# Designing a minibinder for a bacterial tetratricopeptide repeat protein

The target was a bacterial tetratricopeptide repeat protein.

Target sequence: MVYDDIGQPQKALDYYNQALPISQEAGDRPQEATTLNNIGKVYNDIEQQQKALDYFNQALPISREVSDRSGEAVTLNNIGLVYDDIGQPQKALDY

Starting binder: SLRRLLSLLNDARGDAELSEASYLRAREEEGEDSPTTKRRRAVFPIFIGFFADQEEVVAEALQ

The predicted pose of the binder on its target:
């Protein structure tokens, strides 16, 4: 069986969508933030940039809440890359 | 592409490691039977399954 690039991102989303509500119910904020960021990365890879931004913007305040500066920096960089890709580089610079 | 597959594999590994750490913290702080500990224990198999699937996909891509 040969995977294509579009089939594998959908499988990743399926796993993340199973895990996310459980982590939320458990109050596992670090896992929640990481999962949300990783979902955003998958949406950006399949060129659904608005959905990617929606997930990154959900992850960012949680990374700040748990004082995960490394995770916060990664998420901010990802937001900037999306804004650059959609032709809004001034917003990319703000991040 | 192979680069995207490797990125997903690395993400899956990190997610599994994080879920294990979160479970162990809850177990130490609240005990094995707390609802928080039980919920965190349930997340780990999801990420282990994801990681195992990505390992298989990457191995096939390298052939």

All structures and binding changes here came from a computer's assessment of predicted interfaces, not from measurement.

## Around the target's Asp5 and Gln8

The starting binder served as the first template, the best design so far. The first mutant had leucine in place of its Gln54, which hydrogen-bonded to the target's Gln8. It was predicted to bind worse, and its position on the target was uncertain. Leucine cannot make that hydrogen bond, a likely reason.

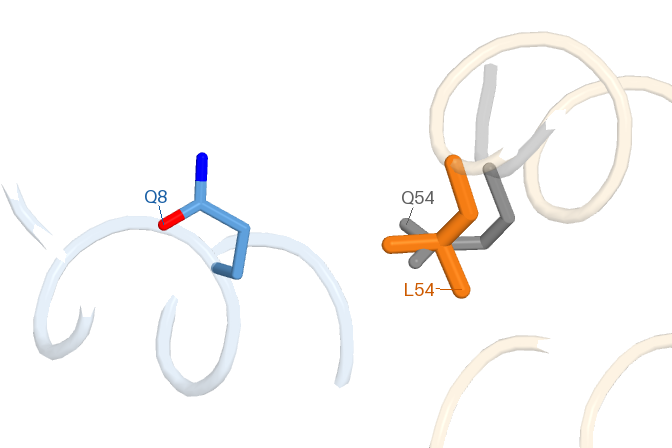
Leucine in place of Gln54 near the target's Gln8, with the old side chain gray, the new one orange and target residues blue. Here and below, any dashes link polar atoms that lie close in one sampled model; the discussion ignores those that don't recur across predictions.

Next came isoleucine in place of the binder's Arg4, which formed a salt bridge and backbone hydrogen bond with the target's Asp5 and touched its Asp45. Predicted binding was about the same, so the template stayed. Ile4 kept only the Asp45 contact, but the binder's Leu8 now met the target's Gln8 and Ala12, perhaps compensating.

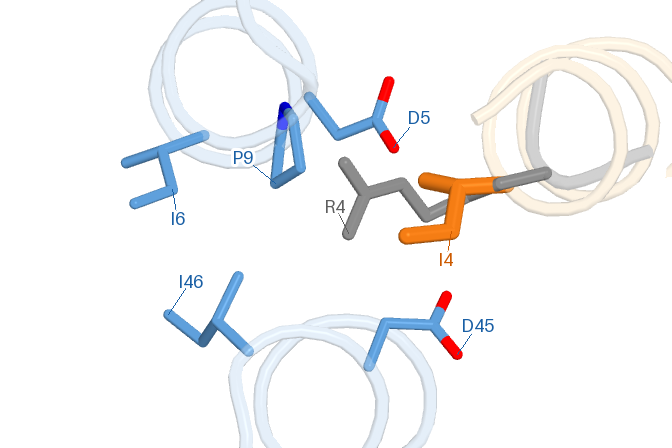
Isoleucine in place of Arg4, with the target's Asp5, Pro9 and Asp45.

Glutamate in place of Arg4 was paired with isoleucine in place of Phe50, whose ring lay against the target's Ala12, Tyr15 and Tyr16. This mutant was predicted to bind worse and could not be placed reliably. Repulsion from the target's aspartates or loss of the ring could have been responsible.

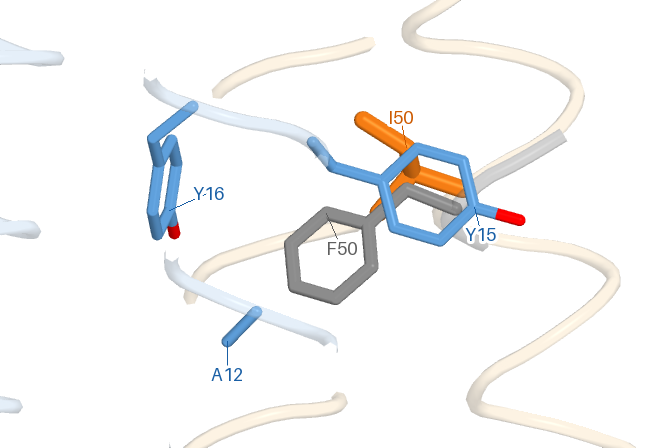
Isoleucine in place of Phe50, overlaid on the template's pose, with the target's Ala12, Tyr15 and Tyr16.

## The target's Asp28 loop and tyrosines

Another mutant had arginine in place of the binder's Ser22, a hydrogen-bond partner of the target's Asp28, and methionine in place of Val43, which touched the target's Ile22. It was predicted to bind far worse, with no dependable pose. Both replacements were longer and may have crowded the interface.

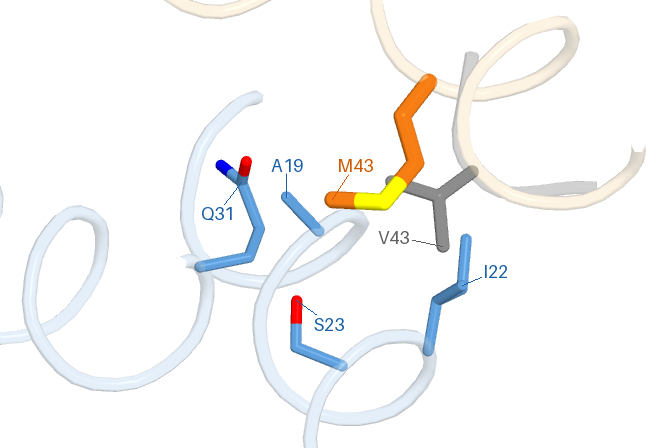
Methionine in place of Val43, with the target's Ala19, Ile22, Ser23 and Gln31.

Methionine in place of Ser22, leucine in place of Phe50 and phenylalanine in place of Gln54 altered the residues facing the target's Asp28, tyrosines and Gln8, respectively. The prediction was far worse binding, without a clear pose. Hydrogen-bonding groups and an aromatic contact went together, so no single cause stood out.

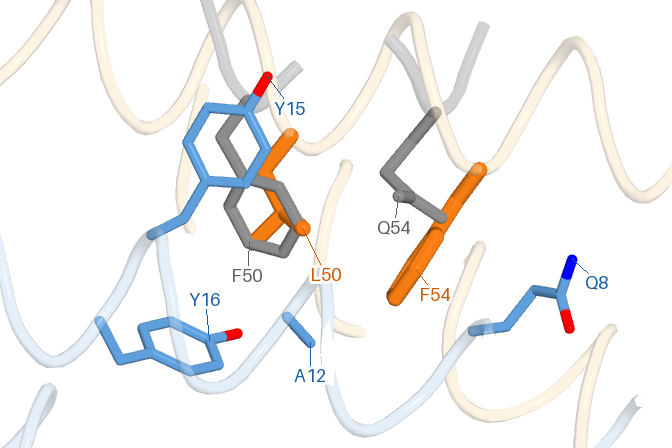
Leucine in place of Phe50 and phenylalanine in place of Gln54, with the target's Gln8, Ala12, Tyr15 and Tyr16.

The next mutant had glutamine in place of Asp15, alanine in place of Phe47 and tryptophan in place of Val57. On the target, Asp15 had hydrogen-bonded to Tyr16 and Asn38, Phe47 had touched Tyr16, Ala19 and Gln31, and Val57 had met Tyr3 and Gln8. It was predicted to bind worse, and its placement was unresolved. A cavity left by Phe47 was one plausible cause.

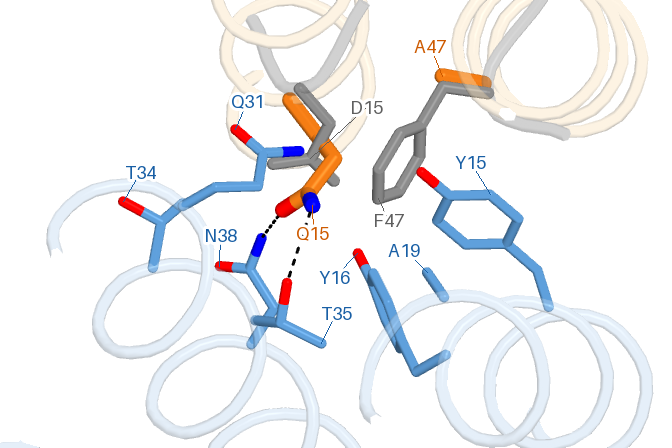
Glutamine in place of Asp15 and alanine in place of Phe47, with the target's Tyr16, Ala19, Gln31 and Asn38.

Lysine in place of Ser22, tyrosine in place of Val43 and glutamine in place of Phe50 changed the partners of the target's Asp28, Ile22 and tyrosines. Predicted binding was far worse, with no trustworthy pose. Crowding or lost hydrophobic contact might have outweighed any attraction between lysine and Asp28.

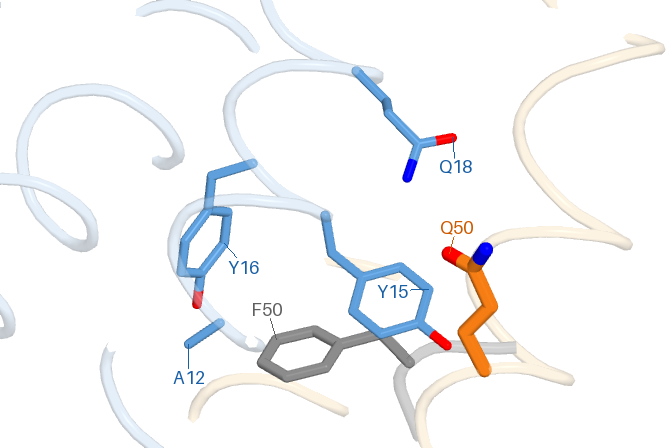
Glutamine in place of Phe50, overlaid on the template's pose, with the target's Ala12, Tyr15 and Tyr16.

Isoleucine in place of Arg4, the partner of the target's Asp5, returned alongside lysine in place of Arg40 and alanine in place of Gly49. Arg40 had touched the target's Asp28, and Gly49 had grazed its Tyr15. This mutant was predicted to bind far better and became the template. On the target, Ile4 met Asp45, Lys40 reached Ala26 and Asp28, Ala49 rested against Tyr15, and the binder's Leu8 gained Gln8. Since Ile4 alone had been neutral, the gain probably involved the other mutations; alanine also favors helices more than glycine does.

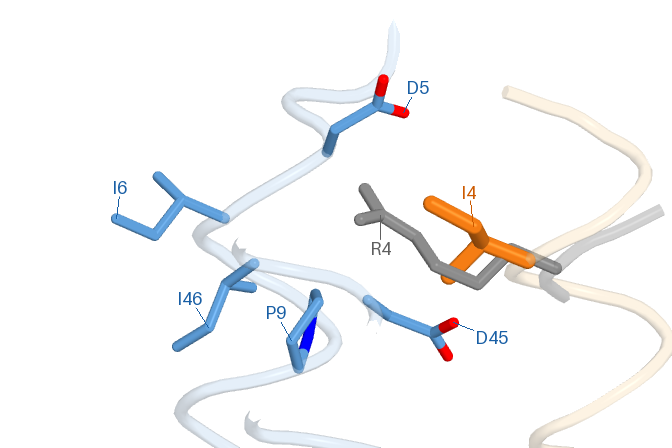
Isoleucine in place of Arg4, with the target's Asp5, Ile6, Pro9 and Asp45.

## Aliphatic side chains along both binder helices

Valine was tried in place of the binder's Leu8, which touched the target's Gln8 and Pro9. The mutant was predicted to bind worse. Val8, apparently too short, made no lasting contact, and the binder's Leu5 and Asp15 stopped leaning on the target's Gln8 and Tyr16, respectively.

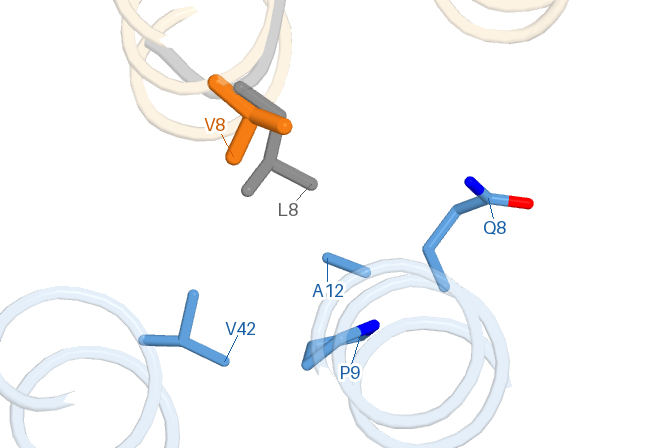
Valine in place of Leu8, with the target's Gln8, Pro9, Ala12 and Val42.

With tryptophan in place of Val43, beside the target's Ile22, predicted binding was far worse and the pose doubtful. This lone mutation suggested a space too tight for large side chains, consistent with the earlier methionine and tyrosine mutants.

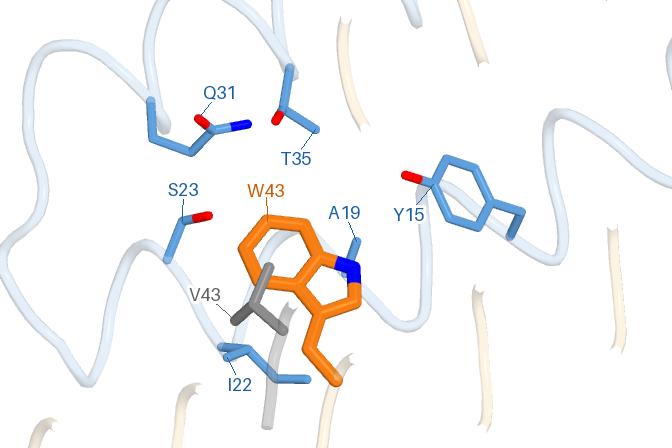
Tryptophan in place of Val43, with the target's Ala19, Ile22, Ser23 and Gln31.

Glutamine in place of Leu18 came with leucine in place of the binder's Ile46. Leu18 had touched the target's Gln31 and Thr34, and Ile46 its Tyr15, Gln18 and Ala19. The pair was predicted to bind far worse and found no reliable placement. Either added polarity or altered branching could have spoiled the fit.

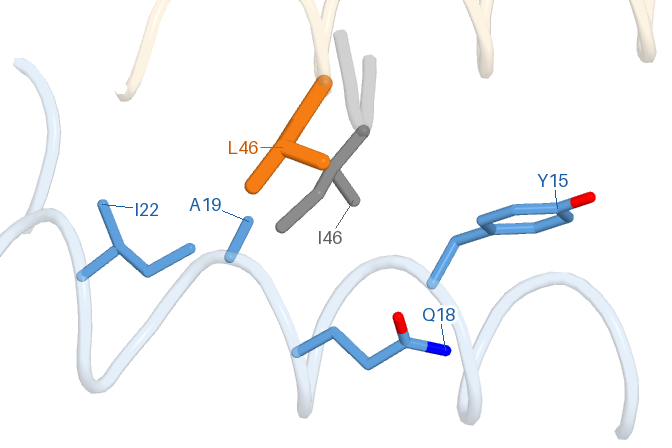
Leucine in place of Ile46, with the target's Tyr15, Gln18, Ala19 and Ile22.

## Around the target's Asn38, Thr34 and Ile22

Serine in place of Asp15, which hydrogen-bonded to the target's Tyr16 and Asn38, accompanied phenylalanine in place of Arg39, which touched its Ala26 and formed a salt bridge with its Glu25. Predicted to bind better, this mutant became the template. Ser15 kept the Asn38 bond, while Phe39 covered the target's Ile22, Glu25 and Ala26. The binder's Ala49 and Asp53 no longer pressed against Tyr15. Added hydrophobic contact may have helped, though neither mutation was tested alone.

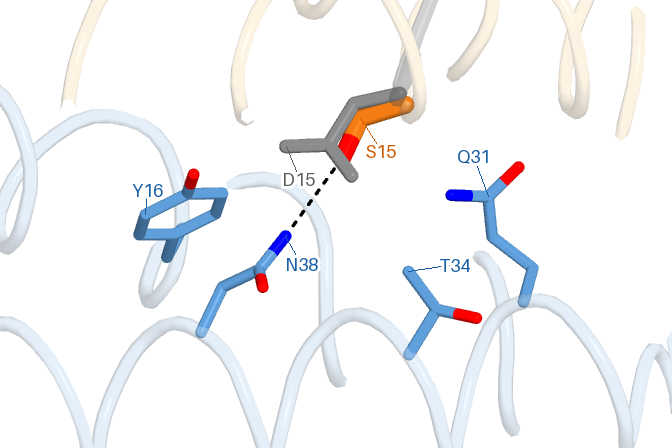
Serine in place of Asp15, with the target's Tyr16, Gln31, Thr34 and Asn38.

Glutamine in place of Leu18, beside the target's Gln31 and Thr34, was then tested alone. Predicted binding hardly changed, and leucine stayed. Glutamine kept those contacts and hydrogen-bonded to the target's Thr34 and Pro30 backbone. This tolerance pointed to Leu46 as the likelier problem in the earlier pair.

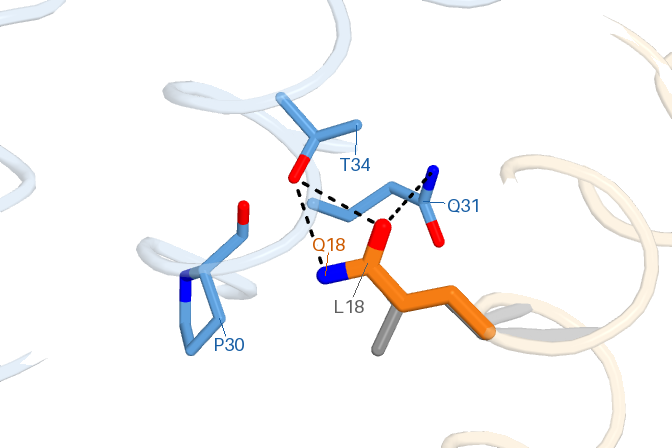
Glutamine in place of Leu18, with the target's Pro30, Gln31 and Thr34.

Serine in place of Arg3, which brushed the target's Asp45, was combined with valine in place of the binder's Ile46, which touched the target's Gln18 and Ala19. The mutant was predicted to bind far worse. Ser3 had no steady partner, and Val46 only skimmed the target's Tyr15. The binder also lost contacts from Ile4 to Asp45, Lys40 to Ala26 and Gln54 to Gln8, suggesting a general loosening.

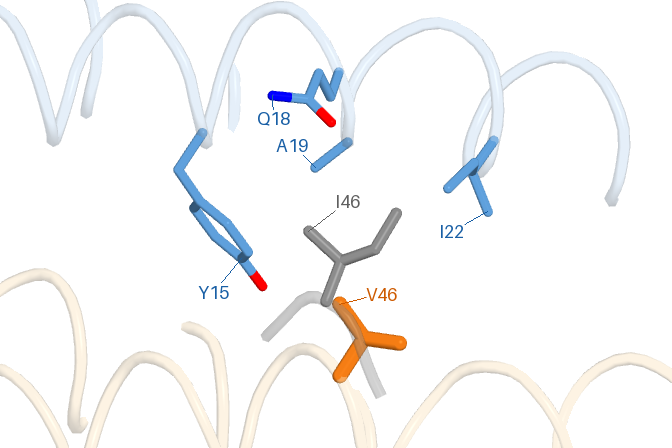
Valine in place of Ile46, with the target's Tyr15, Gln18, Ala19 and Ile22.

Phenylalanine in place of the binder's Ala12, which grazed the target's Tyr16, joined leucine in place of Ile46, the neighbor of the target's Gln18 and Ala19. Far worse binding was predicted, with an uncertain pose. The ring may have clashed, but every mutant lacking Ile46 had fared poorly, hinting that its shape mattered.

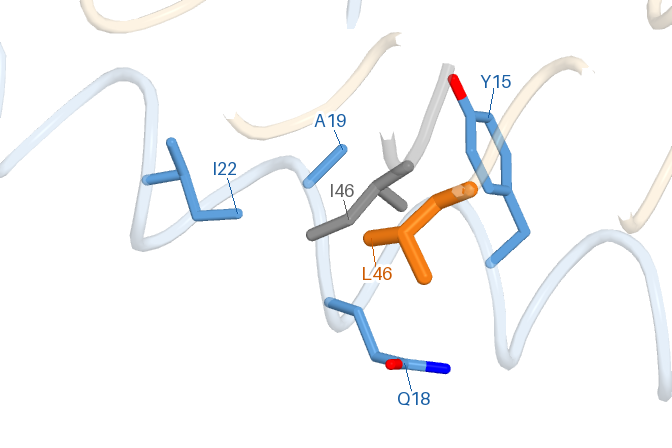
Leucine in place of Ile46, with the target's Tyr15, Gln18, Ala19 and Ile22.

## The binder's second helix

Phenylalanine went in place of the binder's Pro45, which had no steady target contact. This mutant was predicted to bind better and became the template. Phe45 had no such contact either, but the binder's Ala42 gained the target's Ile22, and Val43 traded the target's Ala19 for Gln31. Proline disrupts helical hydrogen bonding, so removing it may have seated the helix better.

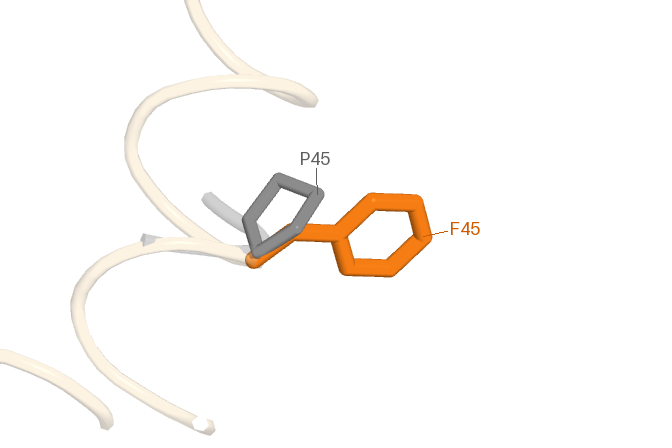
Phenylalanine in place of Pro45, with no target residue close enough to draw.

Methionine in place of Phe39, which covered the target's Ile22, Glu25 and Ala26, left predicted binding about the same, and the template stood. Met39 touched the same residues, although the binder's Ala42 lost Ile22. An aromatic ring seemed unnecessary here.

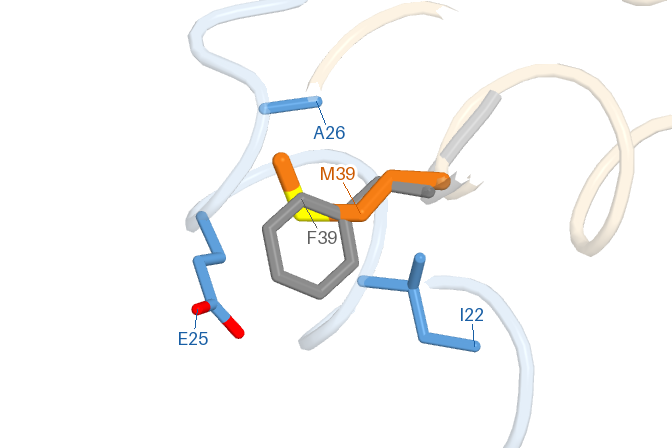
Methionine in place of Phe39, with the target's Ile22, Glu25 and Ala26.

With valine in place of the binder's Ala42, which touched the target's Ile22, the mutant was predicted to bind far worse. Val42 made no stable contact. The binder's Arg3 and Ile4 lost the target's Asp45, and Leu8 lost Pro9, though Val57 gained Tyr3. Such distant changes suggested that the branched side chain had shifted the binder.

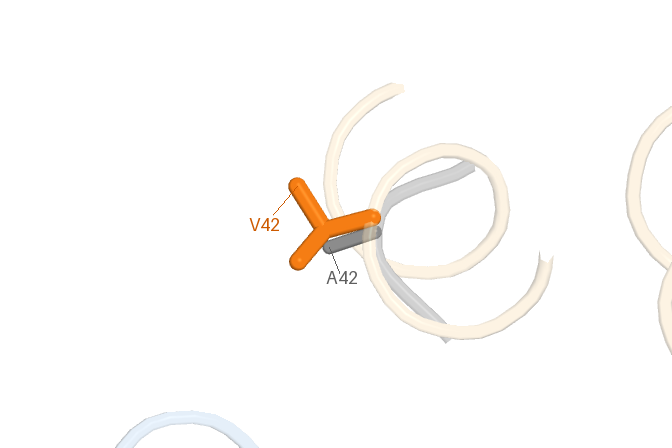
Valine in place of Ala42, with the template overlaid on the mutant's pose and no target residue close enough to draw.

## What the target wants from a binder

The best design carried Ile4, Ser15, Phe39, Lys40, Phe45 and Ala49. It had a confidently modelled interface and was predicted to bind far better than the starting binder.

Final binder: SLRILLSLLNDARGSAELSEASYLRAREEEGEDSPTTKFKRAVFFIFIAFFADQEEVVAEALQ

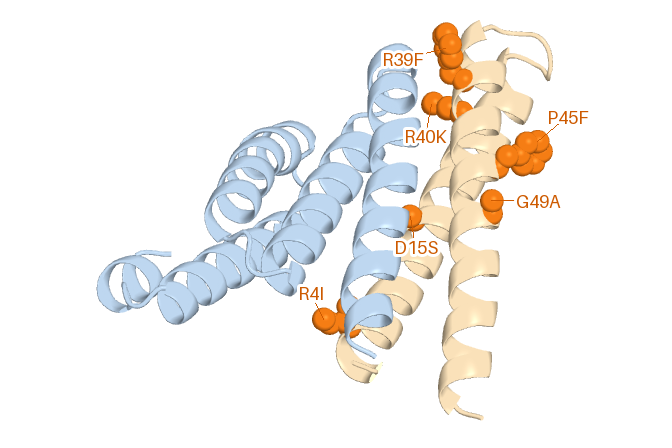
The final complex, with the target pale blue, the binder pale orange and side chains that differ from the start as orange spheres.

The predictions favored a closely fitted hydrophobic face on the binder's second helix: small Ala42 and Val43 against the target's Ile22, Ile46 against its Ala19, and Phe47 and Phe50 against its tyrosines. The evidence for the last three came only from combined mutations. Binder position 39 accepted phenylalanine or methionine, position 18 accepted leucine or glutamine, and position 8 preferred leucine to valine.

Polar contacts completed the modelled interface, linking the binder's Arg3, Asp11, Ser15, Ser22, Asp53 and Gln54 to the target's Asp45, Lys41, Asn38, Asp28, Tyr15 and Gln8, respectively. Salt bridges to the target's Asp5 and Glu25 appeared dispensable. The predictions argued against extra bulk at binder positions 42 and 43, proline at 45, leucine at 54 and, less certainly, long side chains at 22.